# Designing an antibody Fv against copper resistance protein C

The target is copper resistance protein C from Pseudomonas syringae pv. tomato.

Target sequence: HPKLVSSTPAEGSEGAAPAKIELHFSENLVTQFSGAKLVMTAMPGMEHSPMAVKAAVSGGGDPKTMVITPASPLTAGTYKVDWRAVSSDTHPITGSVTFKVK

Starting Fv, numbered sequentially along each chain: VH: EVQLVESGGGLVQPGGSLRLSCAASGFTFSNYFMNWVRQAPGKGLEWVGEIKVKVFSYTTHYAESVKGRFTISRDDSKNSLYLQMNSLKTEDTAVYYCARNDKLRYGFFDDDPEPDPWGQGTTVTVSS VL: DIVMTQTPLSLSVTPGQPASISCKSSQSLLYGGSITYLNWVLQKPGQSPQRLIYEASYRFSGVPDRFSGSGSGTDFTLKISRVEAEDVGVYYCMQDLTPTTFGQGTKLEIK

The predicted pose of the binder on its target:
């Protein structure tokens, strides 16, 4: 089954607003059934309920890579990517990546 | 409205053949795995088999009790699922249901999924 | 094949009282540490089956909140907090991790 091998930004990292978020998986994904959602969970100094952030999800040219492109530059805060990966074994796996923007 | 409607059931002698159809409407049929499930008179539910979608090459799986005798196919352009039953046996007597399987979509793309539909069933009787 | 074993096979309940149905699978239904492929299905008298619960504990839209599922691994429970007349029928647990299999069914009646 697919596993998340790495991401940019990395889990738990803090840094500048990325133009893209990349998720790298252990197996080729079936894009029809794979996807991600981007949410903001905190602003500086204030946590809040998850708020949806507009983003496009695409393949990265590499079939093991999922790319999330925010519609607008991300502001300072804490963000979470909830992802779902489906490979040829047809069983979905889900997970998340959390990172901060300064 | 999401609907599945089975047809083609009837009375057939042992060793005979029968073809069941399932007409789908109200959803994008080509995106969903489809199942056949049967229920013998007075008995519980028994899965018959499954057909996947185009990206998985429409591969099929069958219950051991029907393998080699039954063939599932689909025509996505007609929103139709089929079950070809050959070499029928009296133990194949049952109500046959088609059912949509949305396990690939549960929860993630739809936070509040509607139950996957089942058809009303079509009755197959295999008797001498 | 994964064998699904339900207990009890029959249950008679006074209206307004709780009901509990147990389901045990012959192997774990947890896949990849992520998703549990256990469902509950109800077949009301004279009707087609309908799904109630997916992933062991999540209700489908429109299913009353008096229905709750729990459990993990190989041991699962469906509970009805207050049984109503419309709840009569046969309840099946169903796994869809491998080739789908059903439990034997539990017939729920009102006494």

All structures and effects on binding here are a model's predictions, plausible perhaps, but not measured.

## Variant 1

The edits are heavy-chain Asn31 to Tyr, Phe33 to Thr and Phe109 to Val, with light-chain Ile35 to Val. On the target, the old residues respectively hydrogen-bond to Gln32, rest on Thr90, cover Gly35 and Arg84, and touch Pro92.

The variant underperforms in silico, so the starting design remains the template. Heavy-chain Thr33 has no stable contact, and the other new residues only graze the target. Trimming three hydrophobic side chains and losing a hydrogen bond probably loosens the fit.

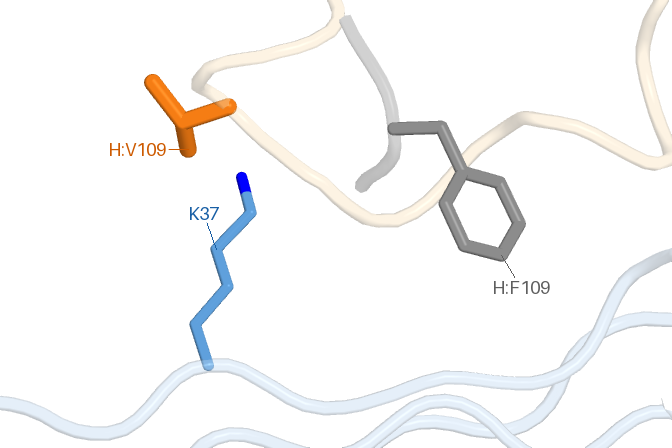
Heavy-chain Phe109 to Val near target Lys37, with the old binder overlaid on the new pose (old side chain gray, new orange, target blue). Here and below, any dashes link polar atoms that lie close in one sampled model; some don't hold up in repeat predictions, and the text doesn't count them.

## Variant 2

Heavy-chain Tyr106 to Arg changes a residue that grazes target Arg84. Light-chain Gly33 to Tyr and Phe60 to Leu change residues without stable target contacts.

Predicted affinity is higher, and all three edits enter the template. The backbones of heavy-chain Arg106 and Lys103 now hydrogen-bond to target Arg84, while heavy-chain Leu104 and Phe108 add packing against target Val86 and Lys37, respectively. A better-seated CDR-H3 loop may explain the gain, though no edit is isolated.

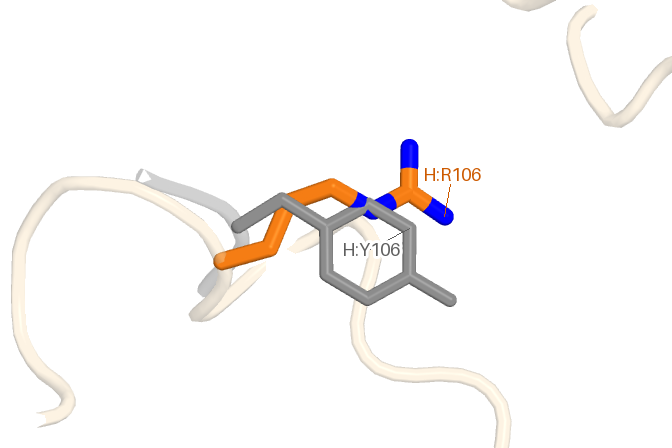
Heavy-chain Tyr106 to Arg, with no target residue close enough to draw.

## Variant 3

Heavy-chain Lys103 to Ile accompanies light-chain Tyr58 to Asn. The lysine's backbone bonds to target Arg84; the tyrosine has no lasting contact.

Predicted affinity is lower, and the template stays. Heavy-chain Ile103 keeps the bond and reaches target His91, but heavy-chain Leu104, Arg105 and Arg106 lose their respective contacts with target Pro92, Phe33 and Arg84. Those losses may outweigh the gains.

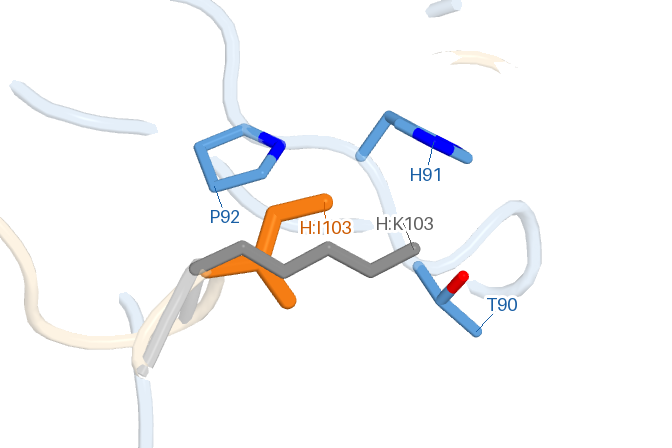
Heavy-chain Lys103 to Ile beside target Thr90, His91 and Pro92.

## Variant 4

Heavy-chain Lys103 to Ile returns with light-chain Gly32 to Ser and Thr98 to Asp. The glycine brushes target His1 and Ile93; the threonine has no stable contact.

Predicted affinity is about unchanged, so nothing is kept. Light-chain Ser32 hydrogen-bonds to target His1, and a backbone bond to target Arg84 passes from heavy-chain Leu104 to Arg105. New polar contacts may gain little because they replace bonds to water.

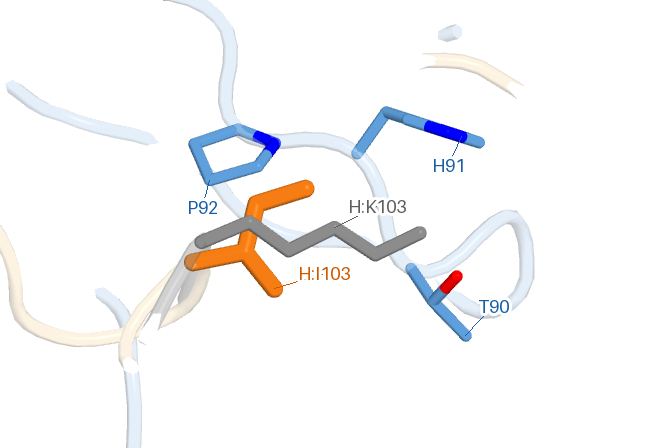
Heavy-chain Lys103 to Ile with target Thr90, His91 and Pro92.

## Variant 5

This variant combines heavy-chain Val55 to Ile and Leu104 to Glu with light-chain Ser34 to His. The valine touches target Val30, and the serine hydrogen-bonds to target Thr94. The leucine lies against target Phe33, Val86 and Pro92, its backbone bonded to Arg84.

The variant underperforms severely in silico and is dropped. Its pose is too uncertain to assign contacts. Placing a carboxylate on a hydrophobic patch is a likely cause, although the other edits may contribute.

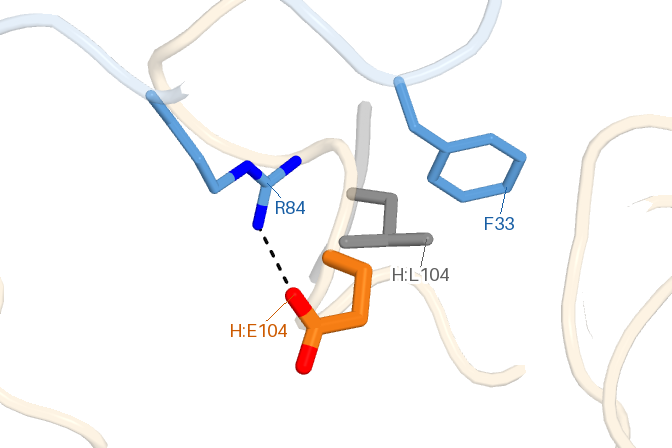
Heavy-chain Leu104 to Glu near target Phe33 and Arg84, with the old binder overlaid on the new pose.

## Variant 6

Heavy-chain Asn31 to Leu and Lys103 to Leu replace residues bonded to target Gln32 and Arg84, respectively. Light-chain Gly32 to Met replaces the glycine beside target His1 and Ile93.

The variant roughly ties in silico, leaving the template unchanged. The leucines touch target Gln32 and Pro92, and the methionine covers target His1 and Ile93. Lost hydrogen bonds to target Gln32, Arg84 and Thr94 may cancel this extra packing.

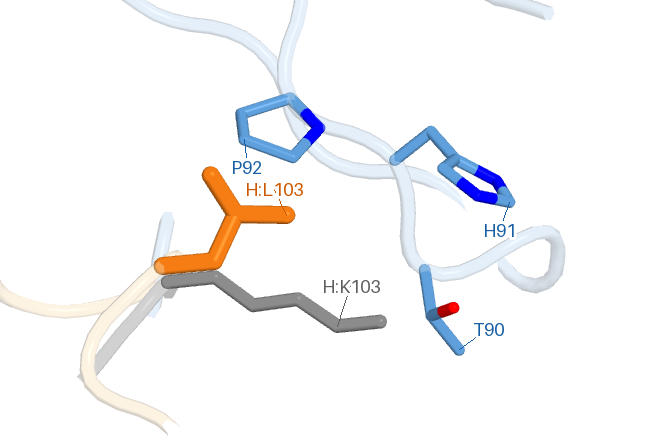
Heavy-chain Lys103 to Leu beside target Thr90, His91 and Pro92.

## Variant 7

Heavy-chain Lys103 to Ile and Asp112 to Glu join light-chain Gly32 to Arg. The lysine bonds to target Arg84, the aspartate has no stable contact, and the glycine skims target His1 and Ile93.

Predicted affinity is probably lower, and the template stands. Light-chain Arg32 engages target His1 and Ile93, but light-chain Tyr31 leaves that histidine and heavy-chain Phe33 leaves target Thr90. The new contacts seem to come at the expense of old ones.

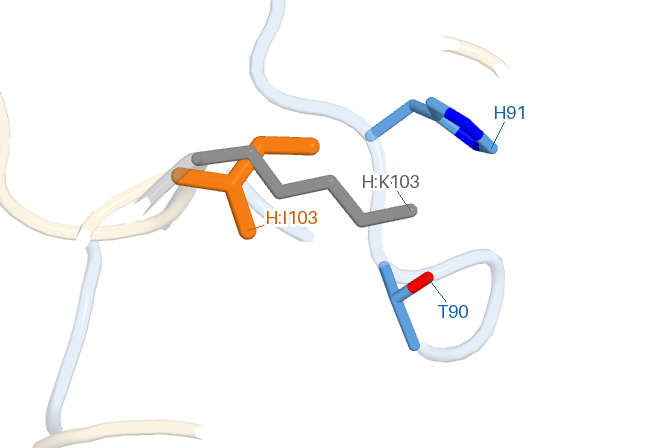
Heavy-chain Lys103 to Ile near target Thr90 and His91.

## Variant 8

Heavy-chain Leu104 to Gly changes the residue on target Phe33, Val86 and Pro92. Light-chain Tyr31 to Arg replaces a residue that touches target His1, His91 and Ile93 and hydrogen-bonds to Asp89.

Predicted affinity is far lower, and neither edit is kept. No reliable pose emerges. As in variant 5, losing the leucine's hydrophobic packing is a plausible cause, but the tyrosine could matter too.

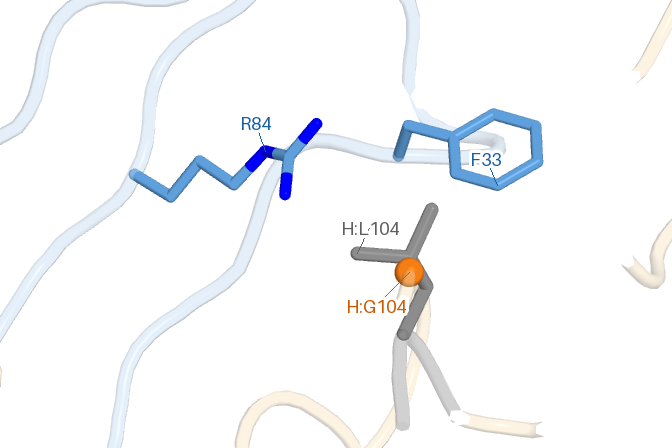
Heavy-chain Leu104 to Gly near target Phe33 and Arg84, with the old binder overlaid on the new pose.

## Variant 9

Heavy-chain Lys103 to Ile comes with light-chain Leu30 to Ser, Gly32 to Ser and Thr98 to Asp. The lysine bonds to target Arg84 and the glycine grazes target His1 and Ile93; the others lack stable contacts.

This variant outperforms the template in silico and replaces it. Light-chain Tyr33 gains a backbone-to-backbone hydrogen bond with target Thr94, while light-chain Tyr31 and Ser34 lose some contacts. Only light-chain Leu30 to Ser distinguishes this from variant 4, so it makes the difference in this background. Since that serine has no stable target contact, it presumably reshapes CDR-L1.

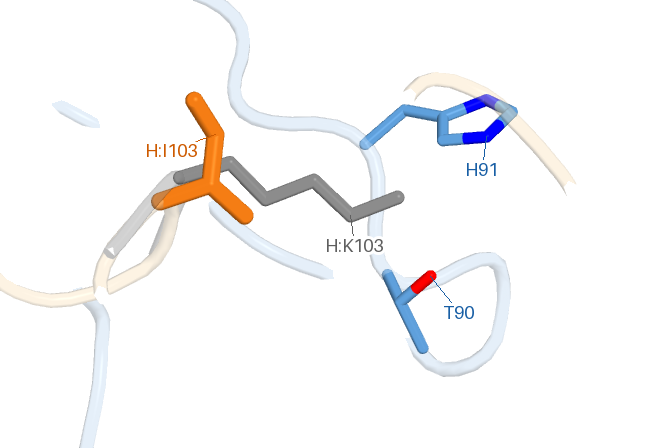
Heavy-chain Lys103 to Ile alongside target Thr90 and His91.

## Variant 10

Light-chain Thr36 to Ile and Pro99 to Thr alter residues with no lasting target contact.

Predicted affinity stays about level, and the template is retained. Neither new residue engages the target. Contacts appear elsewhere, including a salt bridge from light-chain Glu55 to target Arg84, so the contacts alone do not explain the tie.

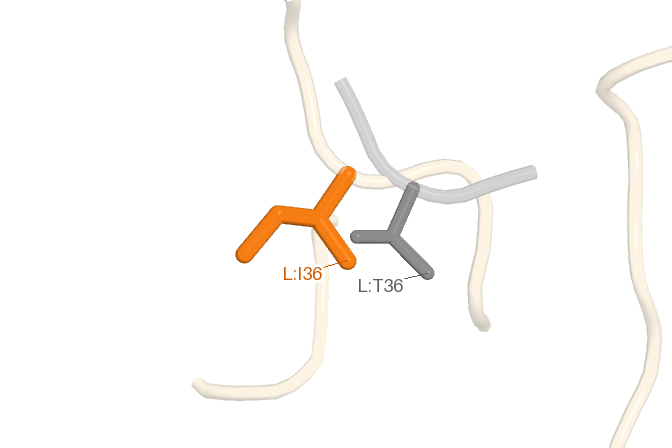
Light-chain Thr36 to Ile, with no target residue near enough to show.

## Variant 11

The edits are heavy-chain Gly107 to Ser and light-chain Ser30 to Leu and Tyr33 to Gly. The glycine brushes target Lys37, the old serine has no stable contact, and the tyrosine's backbone bonds to target Thr94.

In silico, the combination underperforms and is discarded. None of the new residues holds a contact, and the bond to target Thr94 disappears. This fits the proposed reshaping of CDR-L1, though the heavy-chain edit may share responsibility.

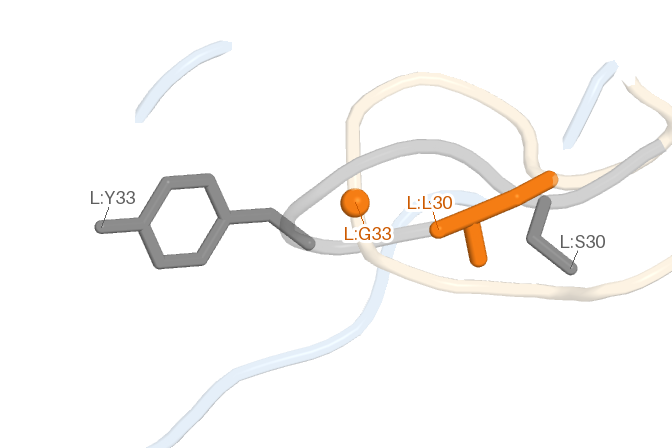
Light-chain Tyr33 to Gly and Ser30 to Leu, with the old binder overlaid on the new pose and no target residue in range.

## Variant 12

Heavy-chain Gly107 to Pro changes the glycine skimming target Lys37, and light-chain Pro99 to Thr changes a residue without stable contacts.

Predicted affinity is lower, so the template stays. Neither new residue engages the target. The light-chain edit is tolerated in variant 10, which points to heavy-chain Pro107: its ring may forbid a loop shape that glycine allows.

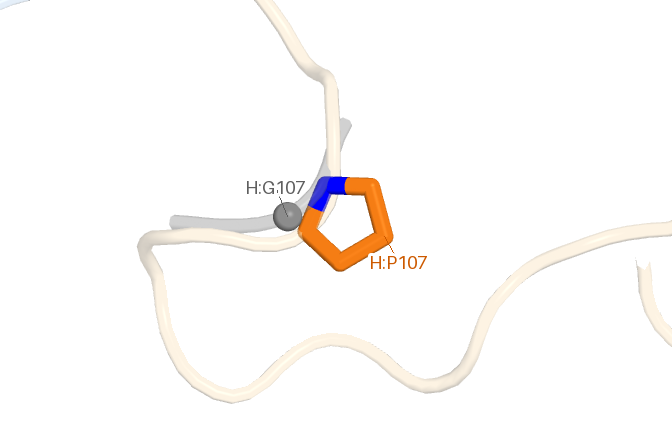
Heavy-chain Gly107 to Pro, with no target residue close enough to draw.

## Variant 13

Heavy-chain Arg105 to Pro, Gly107 to Arg and Phe108 to Ala accompany light-chain Tyr33 to Phe. The old arginine touches target Phe33, the glycine grazes target Lys37, and the tyrosine bonds to target Thr94. Heavy-chain Phe108 spans target Gly35, Ala36, Trp83 and Arg84, its backbone bonded to Lys37.

The variant underperforms in silico and is set aside. Heavy-chain Ala108 retains only target Trp83 and Arg84. Light-chain Phe33 meets target His1, Lys3 and Ile93 but lacks the backbone bond. Reduced coverage of the target's strands is one likely cost.

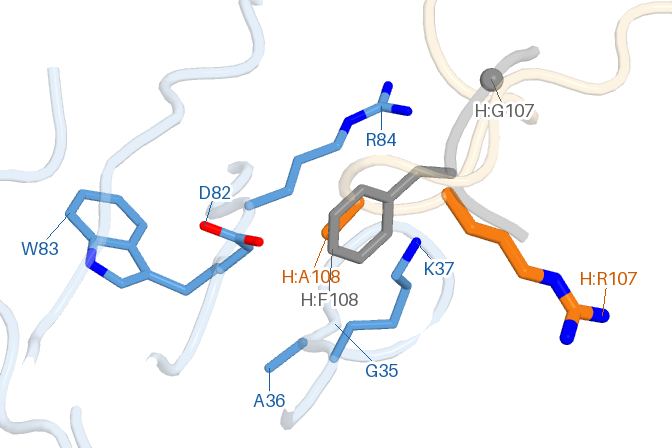
Heavy-chain Phe108 to Ala and Gly107 to Arg with target Gly35, Ala36, Lys37, Asp82, Trp83 and Arg84.

## Variant 14

Light-chain Ser34 to Gly is paired with light-chain Tyr58 to Asn. The serine lightly touches target Pro92 and Ile93; the tyrosine has no stable contact.

Predicted affinity is higher, and both edits join the template. The glycine grazes the same residues, while heavy-chain Asp111 gains a salt bridge to target Lys37. The effect seems indirect, as contacts at the edited positions do not explain it.

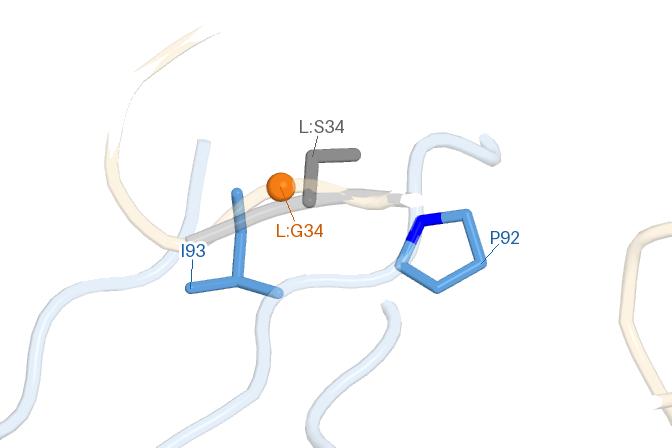
Light-chain Ser34 to Gly beside target Pro92 and Ile93.

## Variant 15

Heavy-chain Arg105 to Phe and Gly107 to Gln come with light-chain Leu97 to Asn. On the target, the old residues respectively lean on Phe33, brush Arg84 and rest against His91.

Predicted affinity is much lower, and the template stands. Heavy-chain Phe105 still touches target Phe33, but heavy-chain Val53 and Phe109 lose it. Heavy-chain Gln107 has no stable contact, and light-chain Asn97 trades packing for a hydrogen bond to target His91. A distorted CDR-H3 and reduced hydrophobic contact may both contribute.

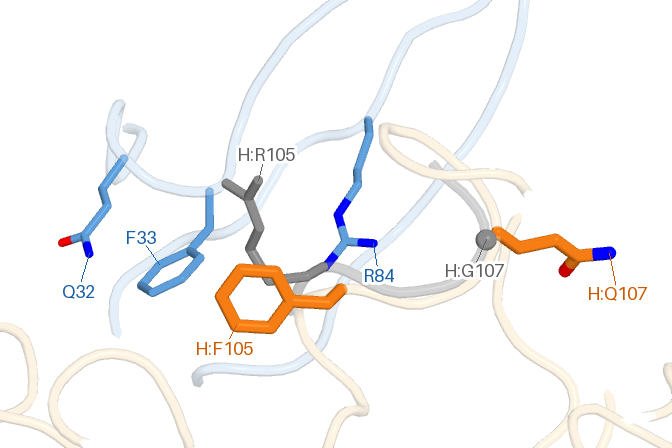
Heavy-chain Arg105 to Phe and Gly107 to Gln near target Gln32, Phe33 and Arg84.

## What the predictions favor

The best design is variant 14, which carries the edits of variants 2, 9 and 14. It far outperforms the starting design in silico, with a moderately confident predicted interface.

Its sequence: VH: EVQLVESGGGLVQPGGSLRLSCAASGFTFSNYFMNWVRQAPGKGLEWVGEIKVKVFSYTTHYAESVKGRFTISRDDSKNSLYLQMNSLKTEDTAVYYCARNDILRRGFFDDDPEPDPWGQGTTVTVSS VL: DIVMTQTPLSLSVTPGQPASISCKSSQSLSYSYGITYLNWVLQKPGQSPQRLIYEASNRLSGVPDRFSGSGSGTDFTLKISRVEAEDVGVYYCMQDLDPTTFGQGTKLEIK

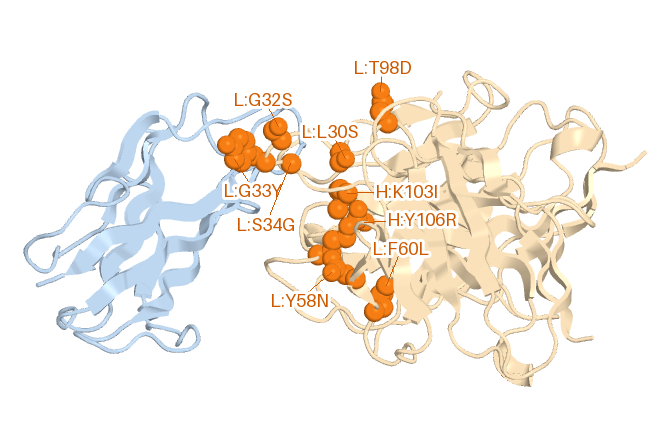
The whole final complex, with the target pale blue, the binder pale orange and side chains changed from the start as orange spheres.

The predictions favor a hydrophobic center in CDR-H3: heavy-chain Leu104 on target Phe33, Val86 and Pro92, and an aromatic ring at heavy-chain 108 across the strands. Around it, the backbones of heavy-chain Ile103 and Arg106 hold target Arg84, and acidic heavy-chain Asp111 pairs with target Lys37. Heavy-chain Phe33, Val53, Val55 and Phe56 together supply nonpolar cover for target Val30, Phe33 and Thr90.

On the other chain, the favored design keeps light-chain Tyr31 on target His1 and Ile93, light-chain Ile35 on target Pro92, and light-chain Leu97 on target His91. It has small residues at light-chain 30 and 34, and a backbone bond from light-chain Tyr33 to target Thr94.

The predictions argue against glutamate or glycine at heavy-chain 104, shrinking the interface aromatics, and replacing heavy-chain Gly107, although each is tested only alongside other edits. Extra contacts from light-chain 32 to target His1 bring no evident gain in predicted affinity.